Student: The target is a Roadblock/LAMTOR2 domain-containing protein from Ochrophyta: MSGNQANEVDEVIKELKKNKGFHGFVIMNNDGIVIRHEQMEYKTAVHHAYLVLDLCAKAKDHIRQLFEAPENEVESLRLKTSFYEMIISQHGNFTLVVVQMEEAVIPKEAAAEAEEKKAE

The starting design is a 90-residue minibinder: DEELSEETELLLYYLIVDILFFLGEDIDPDDDFVVYVELKSGRTVYMYIDPDTGDLRAAVYNNKDGNILKEYLFKGNKLIEYEYDDDDDE

How does it sit?

Tutor: Its first helix lies against the target's helical face, with binder Phe22 touching target His48, Leu51, Leu79 and Met86. Its first strand pairs, backbone to backbone, with the target strand from Glu75 to Lys80. All structures and binding effects here are computed estimates that await experimental confirmation.

Student: Is tyrosine in place of binder Thr8 an improvement or a regression?

Tutor: Neither; predicted binding is on par. Either helix residue rests on target Leu66, so the ring finds no new partner. The starting design remains our reference, the best so far.

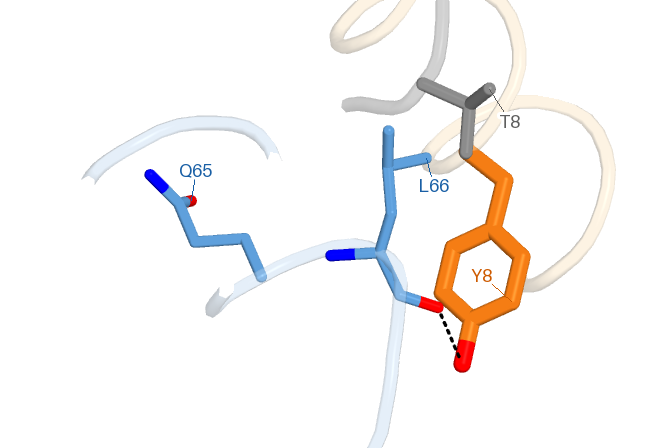
Tyrosine (orange) in place of Thr8 (gray), with target Gln65 and Leu66 (blue). The close-ups each come from a single predicted structure, whose polar contacts are dashed; the discussion ignores those that don't recur across predictions.

Student: Is binding worse with serine in place of Val34, isoleucine in place of Leu39, methionine in place of Lys40 and phenylalanine in place of Tyr61?

Tutor: No, it is predicted equivalent, and the reference stays. Binder positions 34 and 40 keep their backbone hydrogen bonds, which need no particular side chain. Ile39 still meets target Ile63 and Phe67, while Phe61 reaches target Ala110.

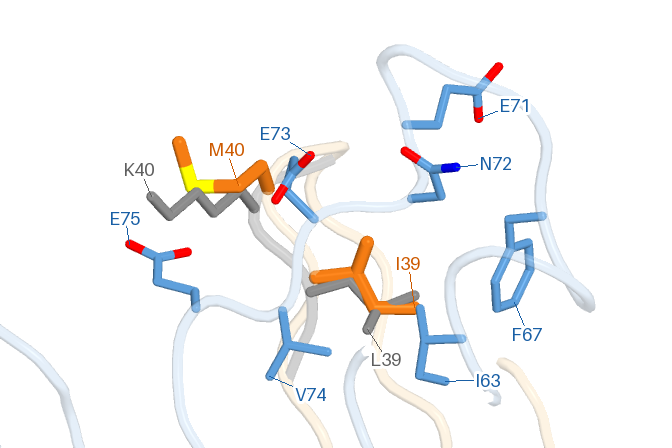
Isoleucine in place of Leu39 and methionine in place of Lys40, with target Ile63, Phe67 and Glu73.

Student: Do leucine in place of Asp26 and glutamate in place of Val34 make a better binder?

Tutor: Yes, predicted better, and this becomes the reference. Asp26 only grazes the target, whereas Leu26 settles against target His48 and Leu51. Glu34 keeps the backbone bond to target Lys80. Added nonpolar contact plausibly helps, though neither substitution is tested alone.

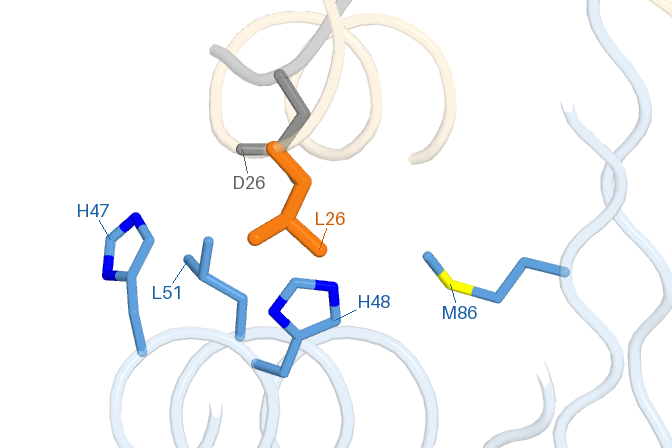
Leucine in place of Asp26, the old binder overlaid on the new pose, with target His48 and Leu51.

Student: Should affinity maturation include leucine in place of both Phe22 and Glu25, aspartate in place of Lys40 and asparagine in place of Ser41?

Tutor: No; together they seem to undermine predicted binding. Leu22 loses the ring's contacts with target Leu51, Val52, Leu79 and Met86. Underfilling that hydrophobic patch is a likely cause.

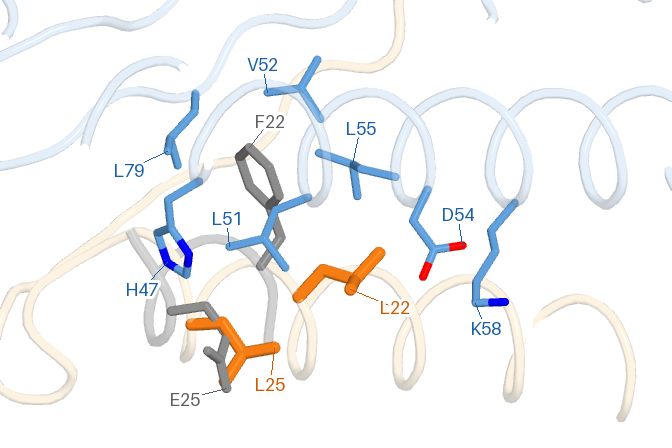
Leucine in place of Phe22 and Glu25, with target Leu51, Val52, Leu55 and Leu79.

Student: Are aspartate in place of Glu25 and methionine in place of Leu39 a gain or a loss?

Tutor: Neither, as modelled, so the reference stands. Asp25 still touches target Leu51, and the flexible, nonpolar Met39 still covers target Ile63 and Phe67.

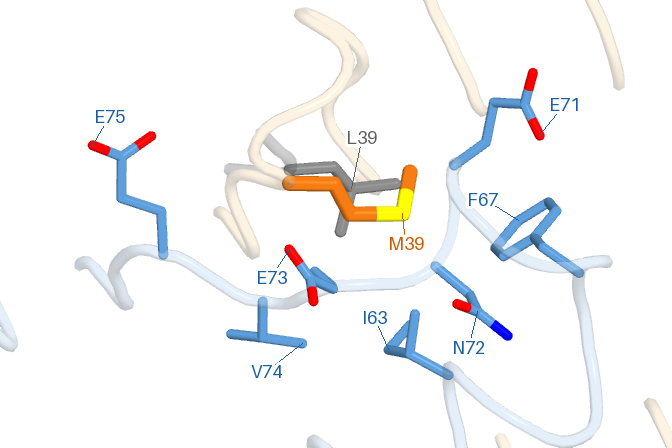
Methionine in place of Leu39, with target Ile63, Phe67 and Val74.

Student: Does binding suffer with tyrosine in place of Phe22, phenylalanine in place of Glu25, asparagine in place of Glu38 and glutamate in place of Arg43?

Tutor: Yes, it is predicted worse. Tyr22 hydrogen-bonds to target Asp54 but leaves target Val52, Leu79 and Met86, perhaps because its hydroxyl suits that greasy patch poorly. Reversing the charge at binder position 43 also removes a salt bridge to target Glu71.

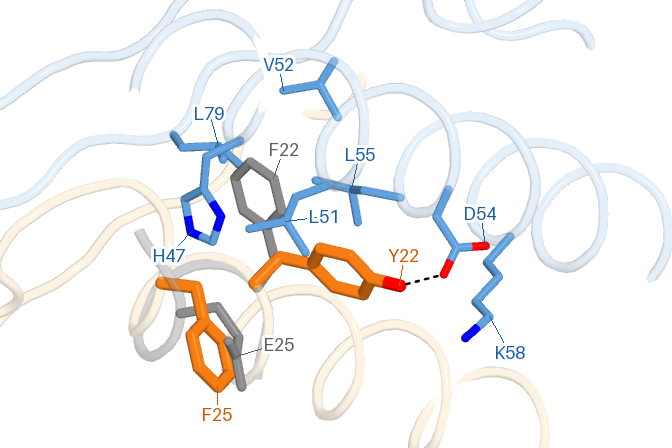
Tyrosine in place of Phe22 and phenylalanine in place of Glu25, with target His47, Leu51 and Asp54.

Student: Is the binder better with leucine in place of Asp18 and threonine in place of Leu26?

Tutor: No, predicted comparable, so neither is kept. Leu18 trades a hydrogen bond to target His62 for contact with target Lys58. Thr26 preserves the packing against target His48 and Leu51.

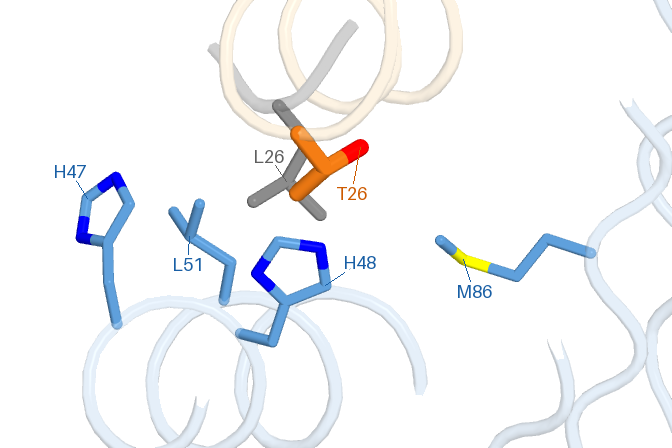
Threonine in place of Leu26, with target His48 and Leu51.

Student: Should isoleucine in place of Val37 go forward?

Tutor: It is optional; computed binding seems unaffected, and valine stays. The larger strand residue keeps target Ile63 and Val74 but loses target Leu77.

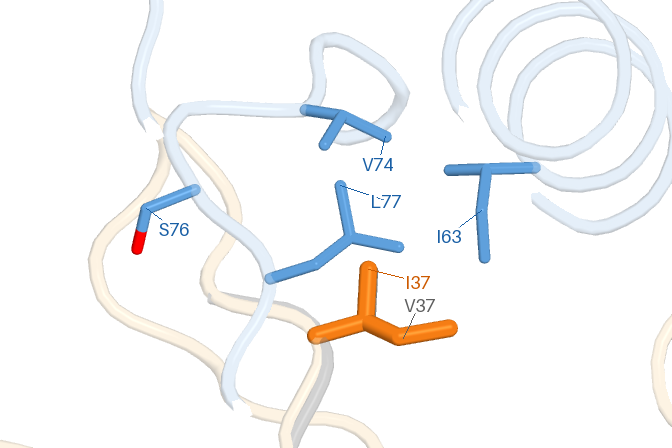
Isoleucine in place of Val37, with target Ile63, Val74 and Leu77.

Student: This step puts glutamate in place of Leu11, isoleucine in place of Leu12, phenylalanine in place of Glu38 and lysine in place of Arg43. Improvement or regression?

Tutor: A predicted improvement, and all four enter the reference. Glu11 adds a hydrogen bond to target His62. Phe38 keeps the strand pairing, lies against target Ser76 and removes a negative charge near target Glu75. Either could help, while Ile12 and Lys43 preserve existing contacts.

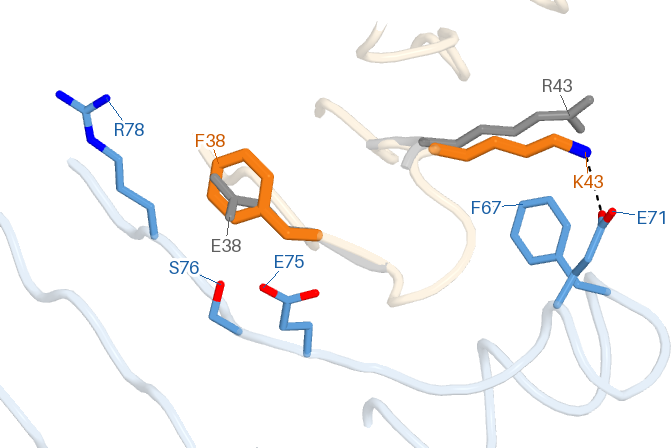
Phenylalanine in place of Glu38 and lysine in place of Arg43, with target Glu71, Glu75 and Ser76.

Student: Is binding weaker with phenylalanine in place of Glu11 and methionine in place of Leu39?

Tutor: Yes, it is expected to be weaker. Phe11 loses target His62 and Leu66, and Met39 loses target Val74. Since methionine is tolerated in an earlier step, the bulky ring is the likelier cause.

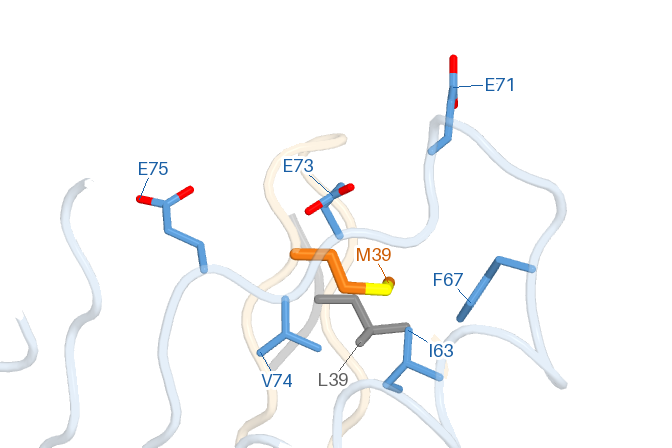
Methionine in place of Leu39, with target Ile63, Phe67 and Val74.

Student: Do valine in place of Leu23, glycine in place of Glu25, asparagine in place of Leu26 and leucine in place of Phe38 give a better binder?

Tutor: No, predicted far worse. Val23 no longer reaches target Leu79, and binder positions 25 and 26 largely let go of target Leu51 and His48. Glycine may also loosen the helix. Leu38 retains the strand pairing.

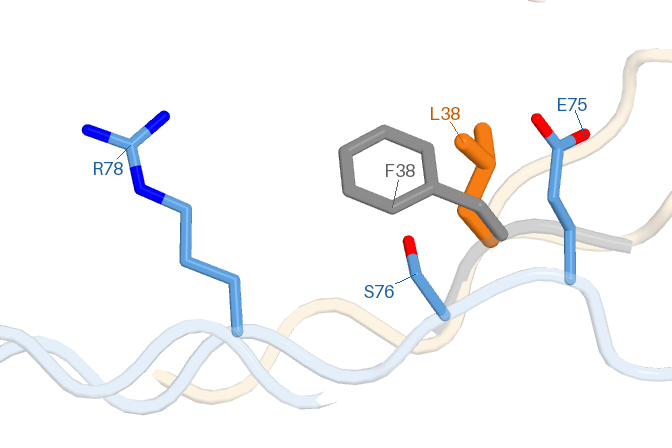
Leucine in place of Phe38, with target Glu75, Ser76 and Arg78.

Student: Does methionine in place of Val35 belong in affinity maturation?

Tutor: Optionally; modelled binding seems unchanged, and the reference holds. From the strand, Met35 reaches target Leu77 as well as Leu79, without evident benefit.

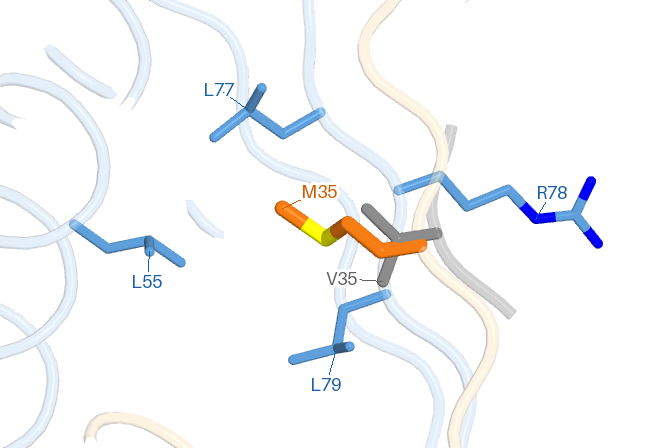
Methionine in place of Val35, with target Leu77 and Leu79.

Student: Are glutamate in place of Val35 and serine in place of Phe38 an advance or a setback?

Tutor: A large predicted setback. The binder shifts, and its Glu11 loses target His62, Gln65 and Leu66. Glu35 puts a charge against nonpolar target Leu79, which is probably costly, while Ser38 gives up the packing against target Ser76.

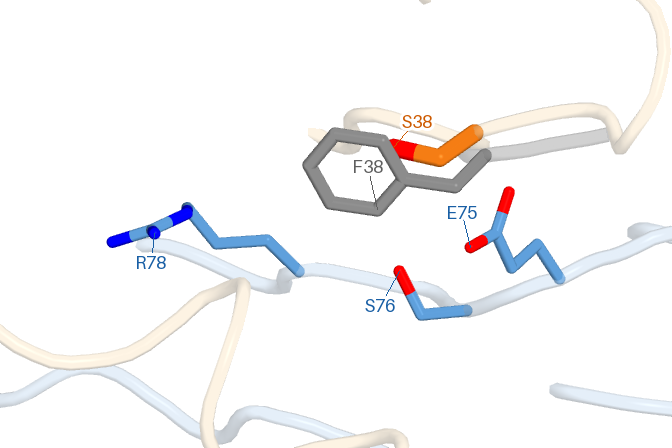
Serine in place of Phe38, with target Glu75, Ser76 and Arg78.

Student: Is the design with alanine in place of Val35 worse at binding?

Tutor: No, it is predicted better and becomes the reference. Ala35 only brushes target Arg78 and Leu79, but binder Ile19 now meets that leucine. A small side chain may let the helix settle closer, although methionine's neutral result shows that size is not the whole explanation.

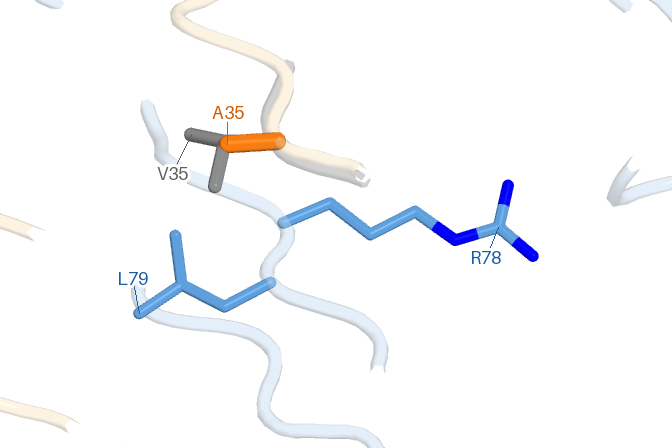
Alanine in place of Val35, with target Arg78 and Leu79.

Student: Is binding better with valine in place of Glu11 and asparagine in place of Asp32?

Tutor: No, predicted comparable, and neither carries forward. Val11 exchanges the hydrogen bond to target His62 for packing against it, while Asn32, in a binder loop, gains a hydrogen bond to target Ser82.

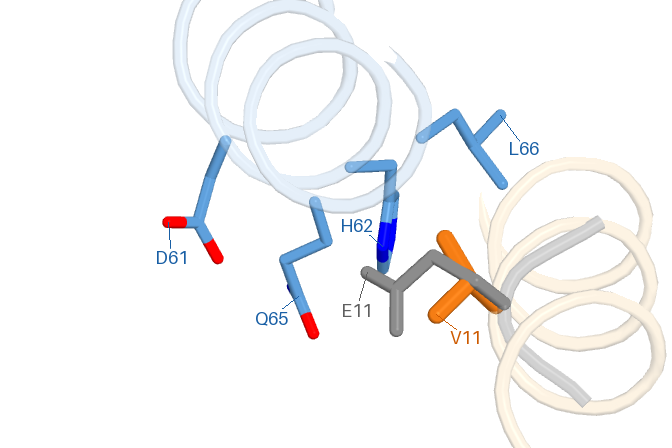
Valine in place of Glu11, with target His62, Gln65 and Leu66.

Student: Should proline in place of Ile27 and glutamate in place of Asp28 be adopted?

Tutor: No; they seem to weaken computed binding. Pro27 loses the loop's hold on target Thr81 and Tyr84, and binder Leu26 slips off target Leu51. Glu28's new contact with target Phe83 apparently cannot compensate.

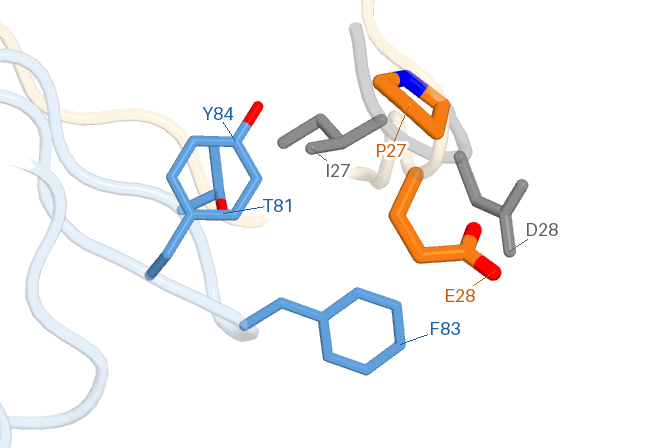
Proline in place of Ile27 and glutamate in place of Asp28, with target Thr81, Phe83 and Tyr84.

Student: Take valine in place of Glu25, glutamine in place of Asp32, tyrosine in place of Glu34 and histidine in place of Leu39. Improvement or regression?

Tutor: A large predicted regression. No reliable bound arrangement emerges, so contacts cannot explain it. Polar histidine may suit target Ile63, Phe67 and Val74 poorly, but that is conjecture.

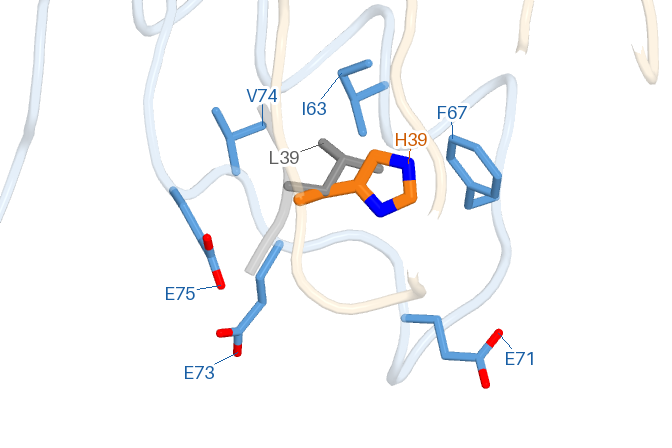
Histidine in place of Leu39, with target Ile63, Phe67 and Val74.

Student: Is threonine in place of Asp31 worse for binding?

Tutor: No, it is computed to be equivalent, so aspartate stays. Neither residue at this loop position engages the target consistently.

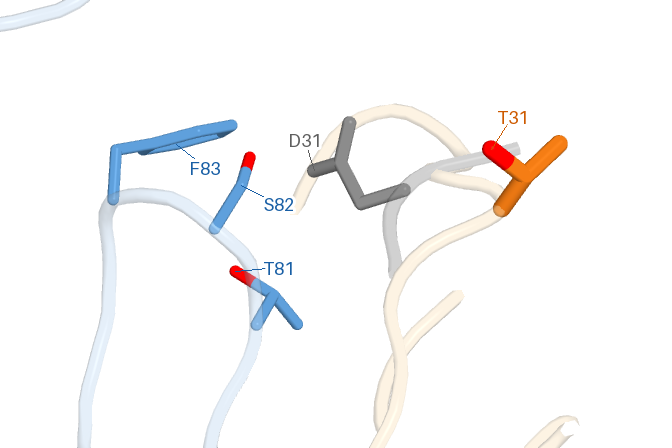
Threonine in place of Asp31, with target Thr81, Ser82 and Phe83.

Student: Does glutamate in place of Ala35 make the better binder?

Tutor: No, predicted far worse. Glu35 presses against target Leu79, and the binder docks differently. This step isolates the glutamate, suggesting that burying a carboxylate beside that leucine is costly.

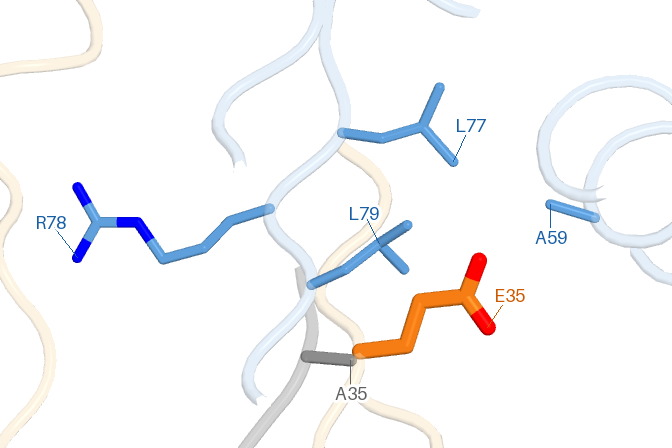
Glutamate in place of Ala35, with target Leu77, Arg78 and Leu79.

Student: Which design is best overall?

Tutor: The reference that gains alanine in place of Val35: DEELSEETELEIYYLIVDILFFLGELIDPDDDFEAYVFLKSGKTVYMYIDPDTGDLRAAVYNNKDGNILKEYLFKGNKLIEYEYDDDDDE

It also carries Glu11, Ile12, Leu26, Glu34, Phe38 and Lys43. It is predicted to bind far better than the start, with a confidently modelled interface.

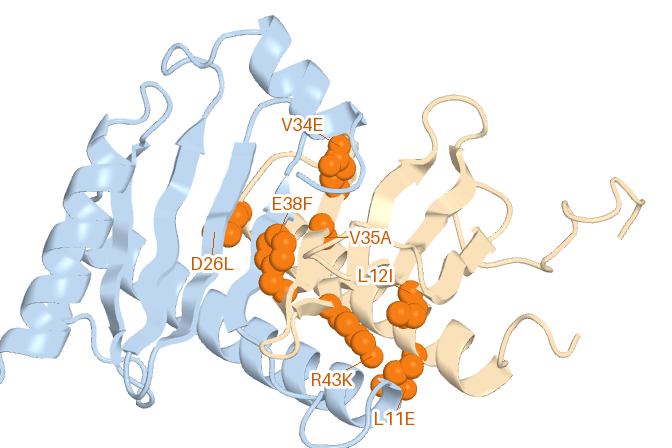
The final complex, with the target pale blue, the binder pale orange and side chains that differ from the start as orange spheres.

Student: What does this target want from a binder?

Tutor: The predictions favor a helix with a nonpolar face: Phe22 against target Leu51, Val52, Leu55, Leu79 and Met86, and Ile19 and Leu23 against target Leu79. They also favor leucine or threonine at 26 to cover target His48 and Leu51, followed by Ile27 against target Thr81 and Tyr84. Glutamate or valine serves at 11, beside target His62.

Along the binder strand, they favor intact backbone pairing, alanine at 35, and nonpolar side chains at 37 and 39 facing the target's Ile63, Phe67 and Val74 patch. Phe38 and a positive residue at 43, opposite target Glu71, fit well, though neither is tested alone.

The clearest thing to avoid is glutamate at binder position 35. Leucine or tyrosine at 22, trimming the helix at 23 to 26, phenylalanine at 11, proline at 27 and histidine at 39 also look unfavorable, but those warnings rest on combined substitutions.